An isoleucine on a loop of small ribosomal subunit protein uS19 marks the middle of the site considered here. Leucines and a phenylalanine form a hydrophobic patch beside it, basic side chains lie nearby, and the loop offers backbone groups for hydrogen bonding. The binder is a nanobody, numbered sequentially along its chain. All structures and binding effects below come from computation, with no measurement behind them.

Target sequence: MVKEFAYRGIPKEELDNMSLEKLFQLFNARQRRSLTRGITDGKRKLIEEIKAAKAGKLKNPIKTHVRDLIILPYMVDVTVNVFSGKEFRPVTIRTEMIGHYLGEYVITNRKVSHGAPGVGASRSSLYVPLK

Starting nanobody: QVQLVESGGGSVQAGGSLRLSCAASGNIRSIDAMGWFRQGPGKEREGVASINTVLDFTYYTDSVKGRFTISQDNAKNTIYLQMNSLKPEDTAMYFCAGAKDFGRLRGRPHPDNYWGRGTQVTVSS

Folding the sequences together gives this model.
């Protein structure tokens, strides 16, 4: 049985087509504050590059140290190389990520046992189990 | 340190259209949102429409939804307000506003907003 993705009861198809104004009302207070406050230079640059990629006008791969960008519907299908503490790692934005922070999908390098890098941890957060 | 210059105001009959423009200059990095407020005779200044120029979020007051459209040209640091299906109650002085926080442009005027000098819109029946 395949579980469908939902965000606060909103199915994937509806979320993909939702207006930003309506989506804003569904976000919690922390998310809304992040979207209404002044934007740091790093976030501004990243958002501008994402928009350029969607328009087919981006000339260089997107690289960023920004991890606290809330993912929005118009960012879907863009690949962002996010610094993981050692190297830039690609993250291809998908609908399931909307409302979450970009950094949630970047595996940070840390000292672990050699057989267990933390690659799969973010994947489990993309699914809402059916009861 | 941000200058906002409005244009496009004028007189029009009910049902008509006008397009307002607002160009920002100076330290434009100190704002991340721009928008329009209006003040009719004997009324308080109220938010009409605004846009987060970085994230593209928009706001419209209920009385203009479906009739007014805010847009931007980032290359010119300019926003536009396309006003269609104008009504006599839309008659007001329209002010361009700028702010670092988009939240300051979604209703009541905020004392820390940047303001233009205003442009008059008059809609006759």
């Amino acid at each position: 049985m395949v579980k469908e993705f939902a965000y606060r009861g909103i199915p994937k198809e509806e979320l993909d087509n939702m207006s930003l104004e309506k989506l804003f009302q569904l976000f919690n207070a922390r998310q809304r504050r992040s979207l209404t406050r002044g934007i740091t230079d790093g976030k501004r640059k990243l958002i501008e590059e994402i928009k350029a990629a969607k328009a087919g006008k981006l000339k260089n791969p997107i690289k960023t140290h920004v991890r606290d960008l809330i993912i929005l519907p118009y960012m879907v299908d863009v690949t962002v190389n996010v610094f993981s503490g050692k190297e830039f790692r690609p993250v291809t934005i998908r609908t399931e990520m909307i409302g979450h922070y970009l950094g949630e999908y970047v595996i940070t390098n840390r000292k672990v046992s050699h057989g267990a890098p933390g690659v799969g941890a973010s994947r489990s957060s993309l699914y809402v189990p059916l009861k | 340190q941000v200058q906002l210059v409005e244009s496009g105001g004028g007189s029009v009959q009910a049902g008509g259209s006008l397009r307002l423009s607002c160009a920002a200059s100076g330290n434009i990095r100190s704002i991340d949102a721009m928008g329009w407020f209006r003040q009719g005779p004997g009324k308080e200044r109220e938010g009409v429409a605004s846009i987060n120029t970085v994230l593209d979020f928009t706001y419209y007051t209920d009385s203009v939804k479906g009739r007014f459209t805010i847009s931007q040209d980032n290359a010119k640091n300019t926003i536009y307000l396309q006003m269609n299906s104008l009504k006599p109650e839309d008659t007001a002085m329209y002010f361009c506003a700028g702010a670092k926080d988009f939240g300051r442009l979604r209703g009541r005027p905020h004392p820390d907003n940047y303001w233009g000098r205003g442009t008059q819109v008059t809609v006759s029946s």

That isoleucine is the target's I39. At the outset, the nanobody's CDR1 meets I39 and R44, CDR2 covers the hydrophobic patch, and CDR3 runs along target residues T36 to I39. Swaps always refer to the nanobody, and each variant is compared with the parent, the best design up to that point.

The first variant combines L55Y, F57L and T58V in CDR2, and it is a better predicted binder. Y55 keeps the leucine's contacts with target L35, I39 and I47 and extends to L69 and L72, though the backbone hydrogen bond to Y74 goes. L57 stays against L20 and F24 but releases L35 and L72. V58 rests on target E21 and bonds to it through the backbone. The larger ring at 55 may complement the smaller residue at 57, but the swaps cannot be credited separately. All three carry forward.

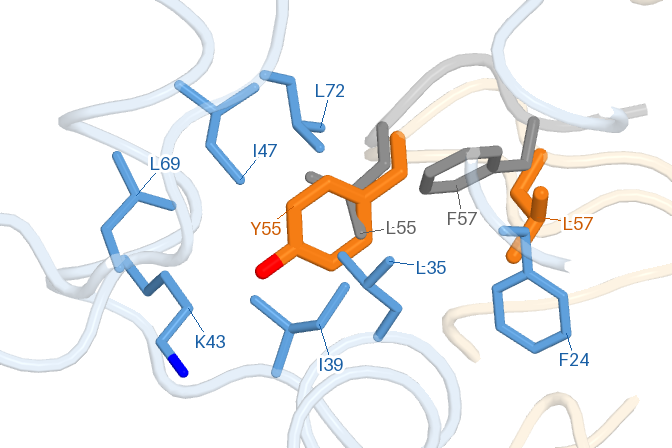
L55Y and F57L near target F24, L35, I39, I47, L69 and L72, with old side chains gray, new ones orange and target residues blue. Only one of the repeated predictions is pictured each time, with dashes for its possible hydrogen bonds; the text counts only contacts that most of the models share.

F102W, in CDR3, is predicted to be advantageous. Like phenylalanine, tryptophan lies against target T36 and shares a backbone-to-backbone hydrogen bond with it, but its larger ring also reaches F24. Nanobody L57 regains L35 as well. Fuller coverage of the hydrophobic patch is the likely benefit, and W102 joins the parent.

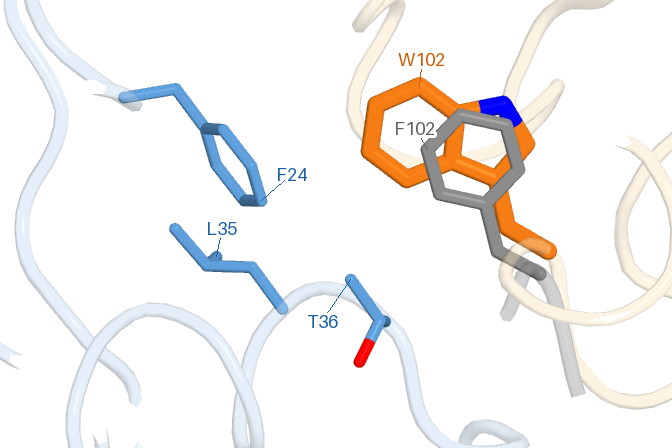
F102W beside target F24, L35 and T36.

With D32Q in CDR1, the design ranks worse. Aspartate forms a salt bridge with target R44 and a hydrogen bond to the I39 backbone. Neutral glutamine keeps the hydrogen bond and touches G38, I39 and R44, but cannot pair charges. Nanobody K100 also loses its hold on G38 and I39. The aspartate, which stays, may both engage R44 and help position that lysine.

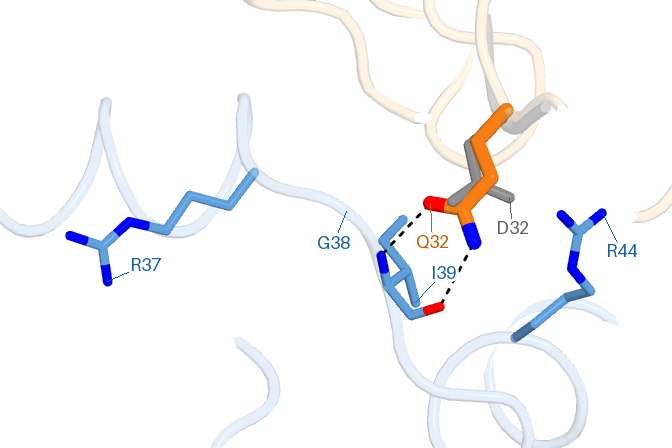
D32Q with target R37, G38, I39 and R44.

Together, D32Y, L57W and G103Q give a far poorer predicted binder. The variant cannot be placed reliably on the target, so its contacts are unknown. Each swap adds bulk: at the salt bridge to target R44, against L20, F24 and L35, and where glycine just grazes T36. Crowding or the lost charge could be responsible. None is kept.

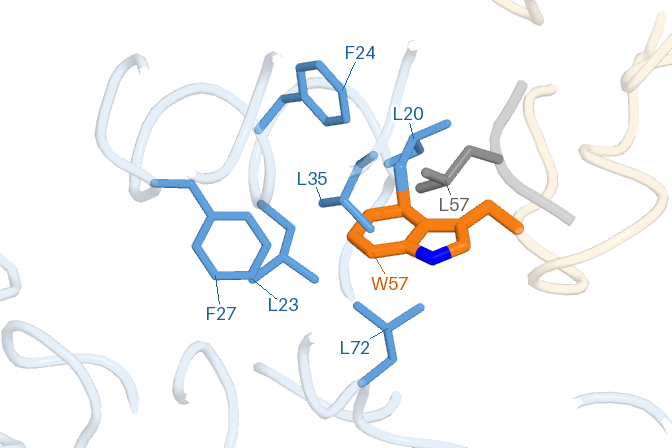
L57W with target L20, F24, L35 and L72.

The CDR3 pair K100R and W102F ranks far worse. Arginine preserves the lysine's contact with target G38 and its bond to the I39 backbone, and no longer sits close to the like-charged R44. Phenylalanine holds T36 but loses F24, undoing the earlier gain. That probably explains part of the drop, while the contacts reveal no fault in R100. The parent is unchanged.

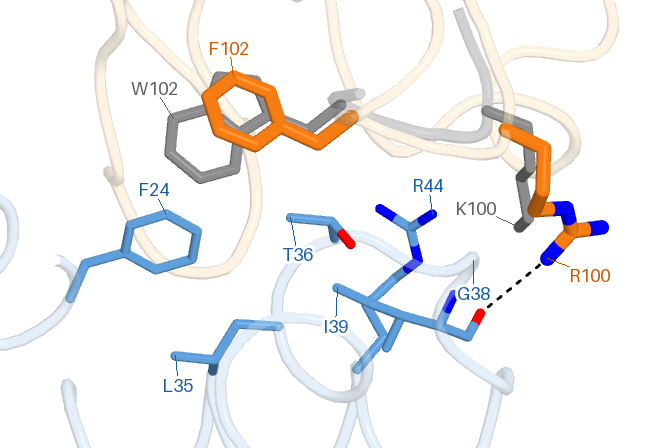
K100R and W102F with target F24, T36, G38, I39 and R44.

Making D101F and G103A in CDR3 is predicted to be very damaging. D101 lies against target R37 and bonds to the G38 backbone, whereas phenylalanine only leans on G38. Alanine, like glycine, hardly meets T36. Nanobody Y60 gains contact with E21, but D32 and K100 both lose their bonds to the I39 backbone, suggesting a disturbance that spreads beyond the swapped residues. Both swaps are dropped.

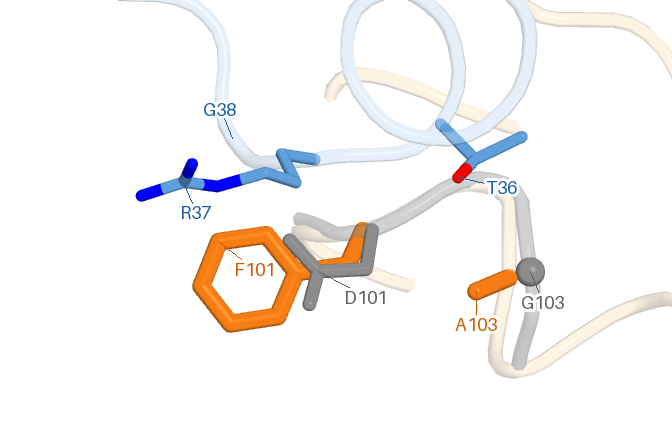
D101F and G103A along target T36, R37 and G38.

Y55N alone makes a far poorer predicted binder. The tyrosine spans target L35, I39, I47, L69 and L72, while asparagine only brushes the site, and nanobody D32 also loses its packing against I39. A short polar side chain presumably leaves this hydrophobic surface poorly covered. Y55 remains.

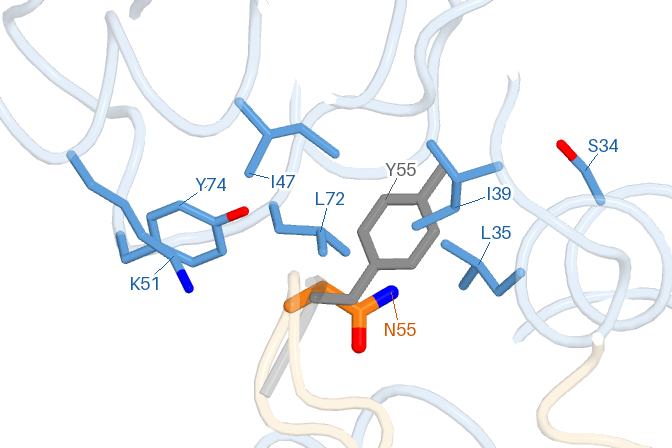
Y55N among target L35, I39, I47, K51, L72 and Y74.

A variant carrying V54L and D56G in CDR2 ranks worse. Leucine keeps the valine's contacts with target I39 and R44 and its backbone bond to K51, but misses I47 despite being larger. Glycine gives up the aspartate's salt bridge to K51 and makes only faint contact with L20 and E21. Either loss could matter, and the parent keeps both original residues.

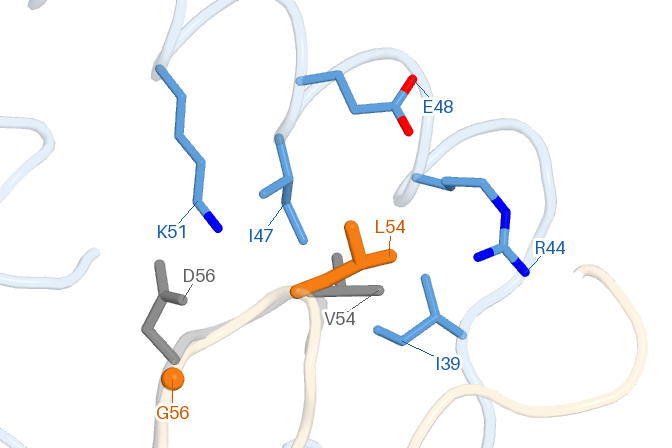
V54L and D56G near target I39, R44, I47 and K51.

Pairing N52K in CDR2 with R104Y in CDR3 yields a better predicted binder. Asparagine bonds to the backbone of target L35; lysine reaches the backbone of L35, T36 and R37 and lies against I39. Its amino group is well suited to a cluster of carbonyl oxygens. Nanobody D101 meanwhile lets go of R37 and G38. Position 104 has no lasting target contact either way, so K52 is the more plausible contributor, though it is not tested alone. Both enter the parent.

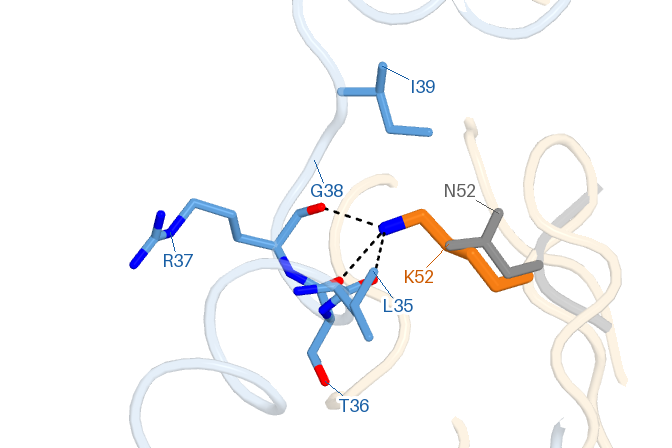
N52K beside the target stretch from L35 to I39.

R106P, in CDR3, is predicted to be damaging. Arginine rests on target F24 and hydrogen bonds to T36, while proline makes no persistent contact. Proline also restricts the backbone, so a change in loop shape may matter more than the missing contacts. It is not adopted.

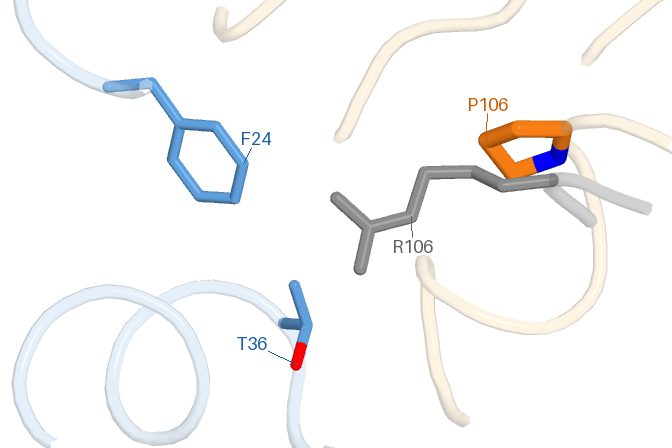
R106P with target F24 and T36.

When Y55L, L57Y and K100R are combined, the variant ranks far worse. No dependable binding arrangement emerges. The swaps remove the ring covering target L35, I39, I47, L69 and L72, put a ring where leucine meets L20 and F24, and enlarge the residue beside G38. Their individual effects cannot be separated, and the parent stands.

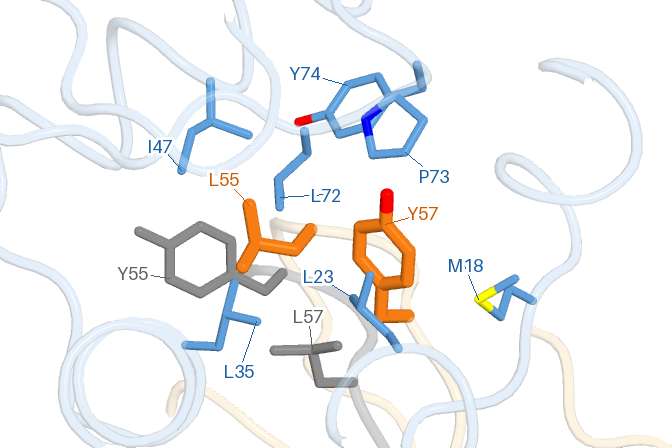
Y55L and L57Y with target L35, I47, L72 and Y74.

The combination of D32E, T53G and L57F is a far poorer predicted binder. Locally, little looks amiss: glutamate retains the R44 salt bridge and I39 backbone bond, trading packing on I39 for G38; glycine gains a backbone bond to target K51; and phenylalanine adds L72. However, nanobody K52 loses its bonds to L35 and T36, and K100 leaves G38. These knock-on losses may outweigh the additions. The variant is set aside.

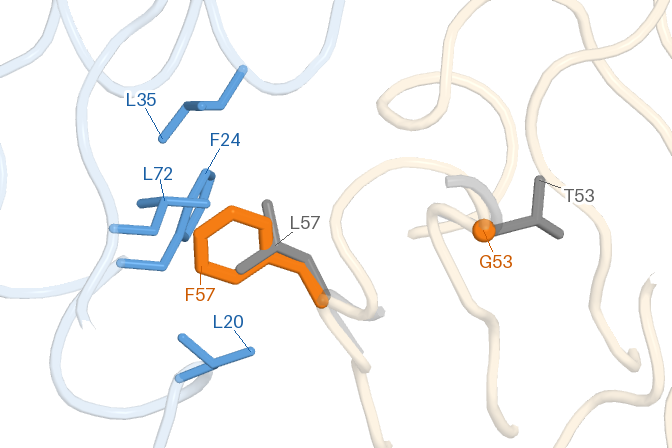
L57F and T53G, with target L20, F24, L35 and L72.

D32Y, V54D and L57F together rank worse. Tyrosine touches target G38, I39 and R44 without the salt bridge or hydrogen bond. D54 keeps I39 and the backbone bond to K51 but loses R44 and I47, and F57 again adds L72. Nanobody K65 gains a salt bridge to E21, yet V58 slips off E21 and K52 again loses its bonds to L35 and T36. The new contacts apparently fail to compensate, so nothing carries forward.

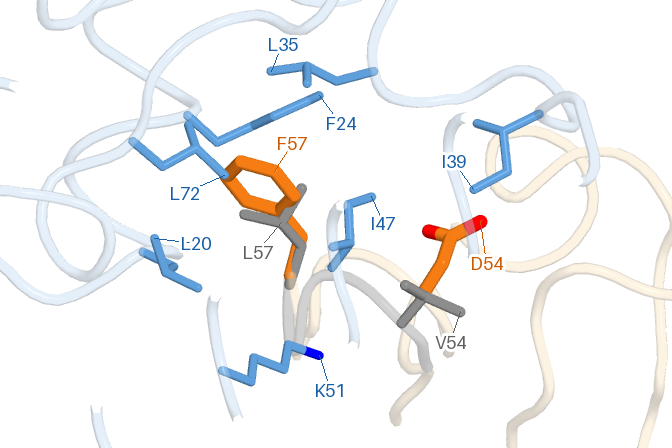
L57F and V54D with target L20, F24, L35, I39, I47, K51 and L72.

Introducing T53L in CDR2 and R106K in CDR3 is predicted to be advantageous. Leucine, like threonine, only skims target K51. Lysine gives up the arginine's hydrogen bond to T36 and is barely in reach of F24. Nanobody Y55 gains a backbone bond to Y74, but the swapped residues' own contacts do not explain the improvement. Evidently the arginine's contacts are dispensable here, which fits a backbone explanation for the proline result. The parent takes both swaps.

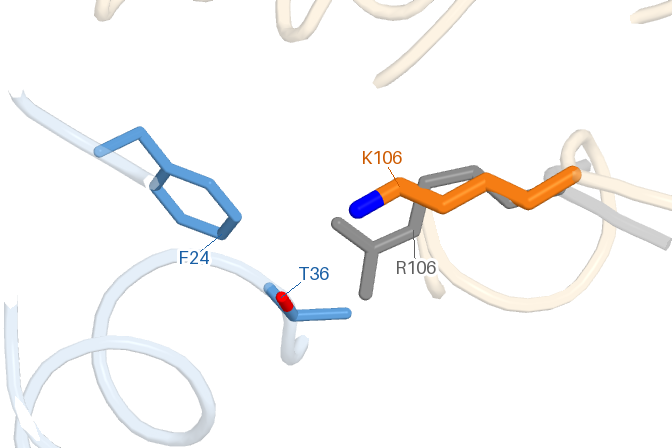
R106K with target F24 and T36.

The charge reversal K100D ranks far worse. Lysine lies against target G38 and close to R44, so an acid might seem the more natural partner. Yet aspartate forms no salt bridge with R44 and scarcely reaches G38, while nanobody K52 loses its bond to L35. The lysine's length, or its charge near nanobody D32, may matter more than repulsion from R44. K100 stays.

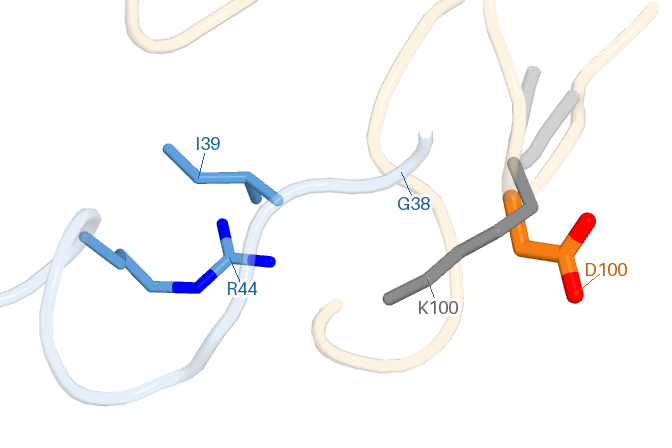
K100D near target G38, I39 and R44.

Removing a hydroxyl with Y55F gives a poorer predicted binder. Phenylalanine keeps target L35, I47 and L72 but loses I39, L69 and the backbone bond to Y74. Gains elsewhere, including a salt bridge from nanobody R29 to target D41, do not make up for this. The hydroxyl may help seat the ring across the whole patch, and tyrosine is retained.

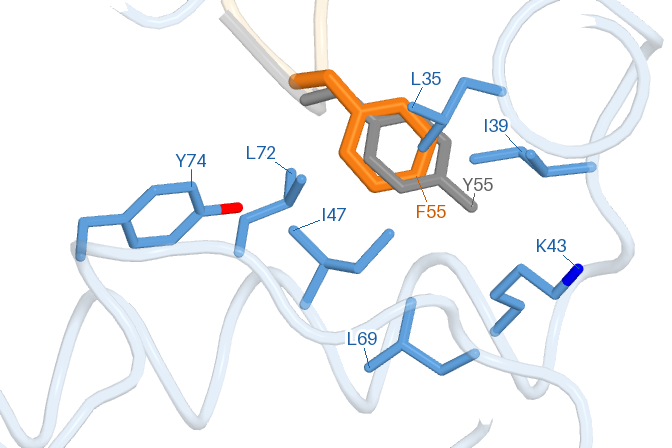
Y55F among target L35, I39, I47, L69, L72 and Y74.

On its own, W102F ranks worse. Phenylalanine keeps the packing and backbone bond at target T36 but again falls short of F24. Although nanobody K52, L57 and V58 pick up other contacts, L57 loses L35 and Y55 loses its bond to Y74. Having been compared in both directions, tryptophan seems to be favored for its reach. W102 stays.

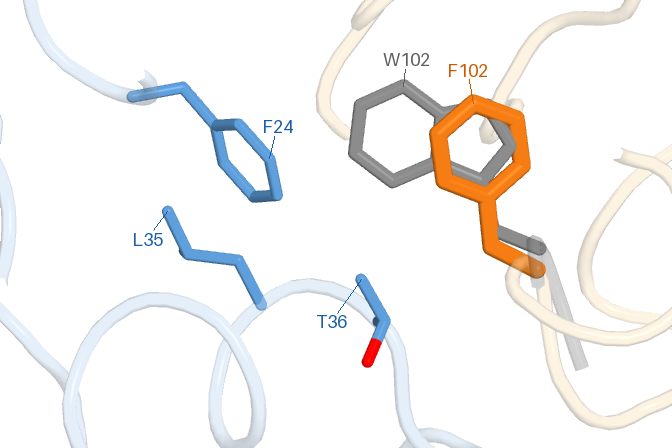
W102F beside target F24, L35 and T36.

The best design overall carries N52K, T53L, L55Y, F57L, T58V, F102W, R104Y and R106K. It is a far better predicted binder than the starting nanobody, and its interface is modelled with confidence.

Final nanobody: QVQLVESGGGSVQAGGSLRLSCAASGNIRSIDAMGWFRQGPGKEREGVASIKLVYDLVYYTDSVKGRFTISQDNAKNTIYLQMNSLKPEDTAMYFCAGAKDWGYLKGRPHPDNYWGRGTQVTVSS

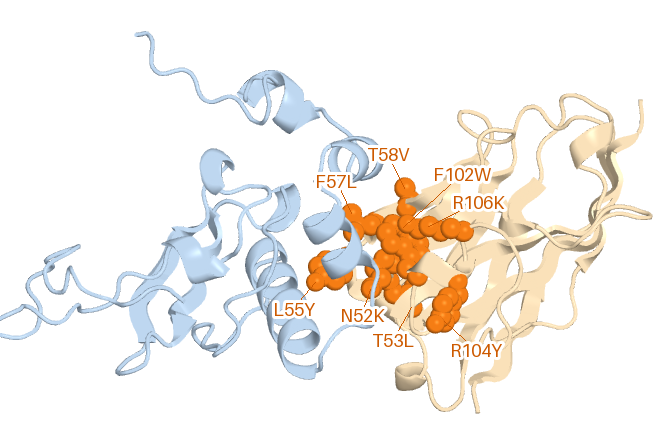
The final complex, with the target pale blue, the nanobody pale orange and side chains that differ from the start as orange spheres.

Against this target, the predictions favor broad aromatic coverage of the hydrophobic patch: tyrosine at nanobody position 55 across L35, I39, I47, L69 and L72, and tryptophan at 102 across F24 and T36. Around these, they favor aspartate at 32 to pair with R44 and bond to the I39 backbone, and lysine at 100 against G38. Evidence from combined swaps also supports lysine at 52 for the L35 to R37 backbone, compact hydrophobic residues at 54 and 57, and aspartate at 56 facing K51. The predictions disfavor a small polar residue at 55, a smaller ring at 102, loss of charge at 32, an acid at 100 and proline at 106. More tentatively, they argue against rings at 57 alongside Y55, and against any swap that gains a local contact while pulling neighboring residues off the target's L35 to I39 backbone.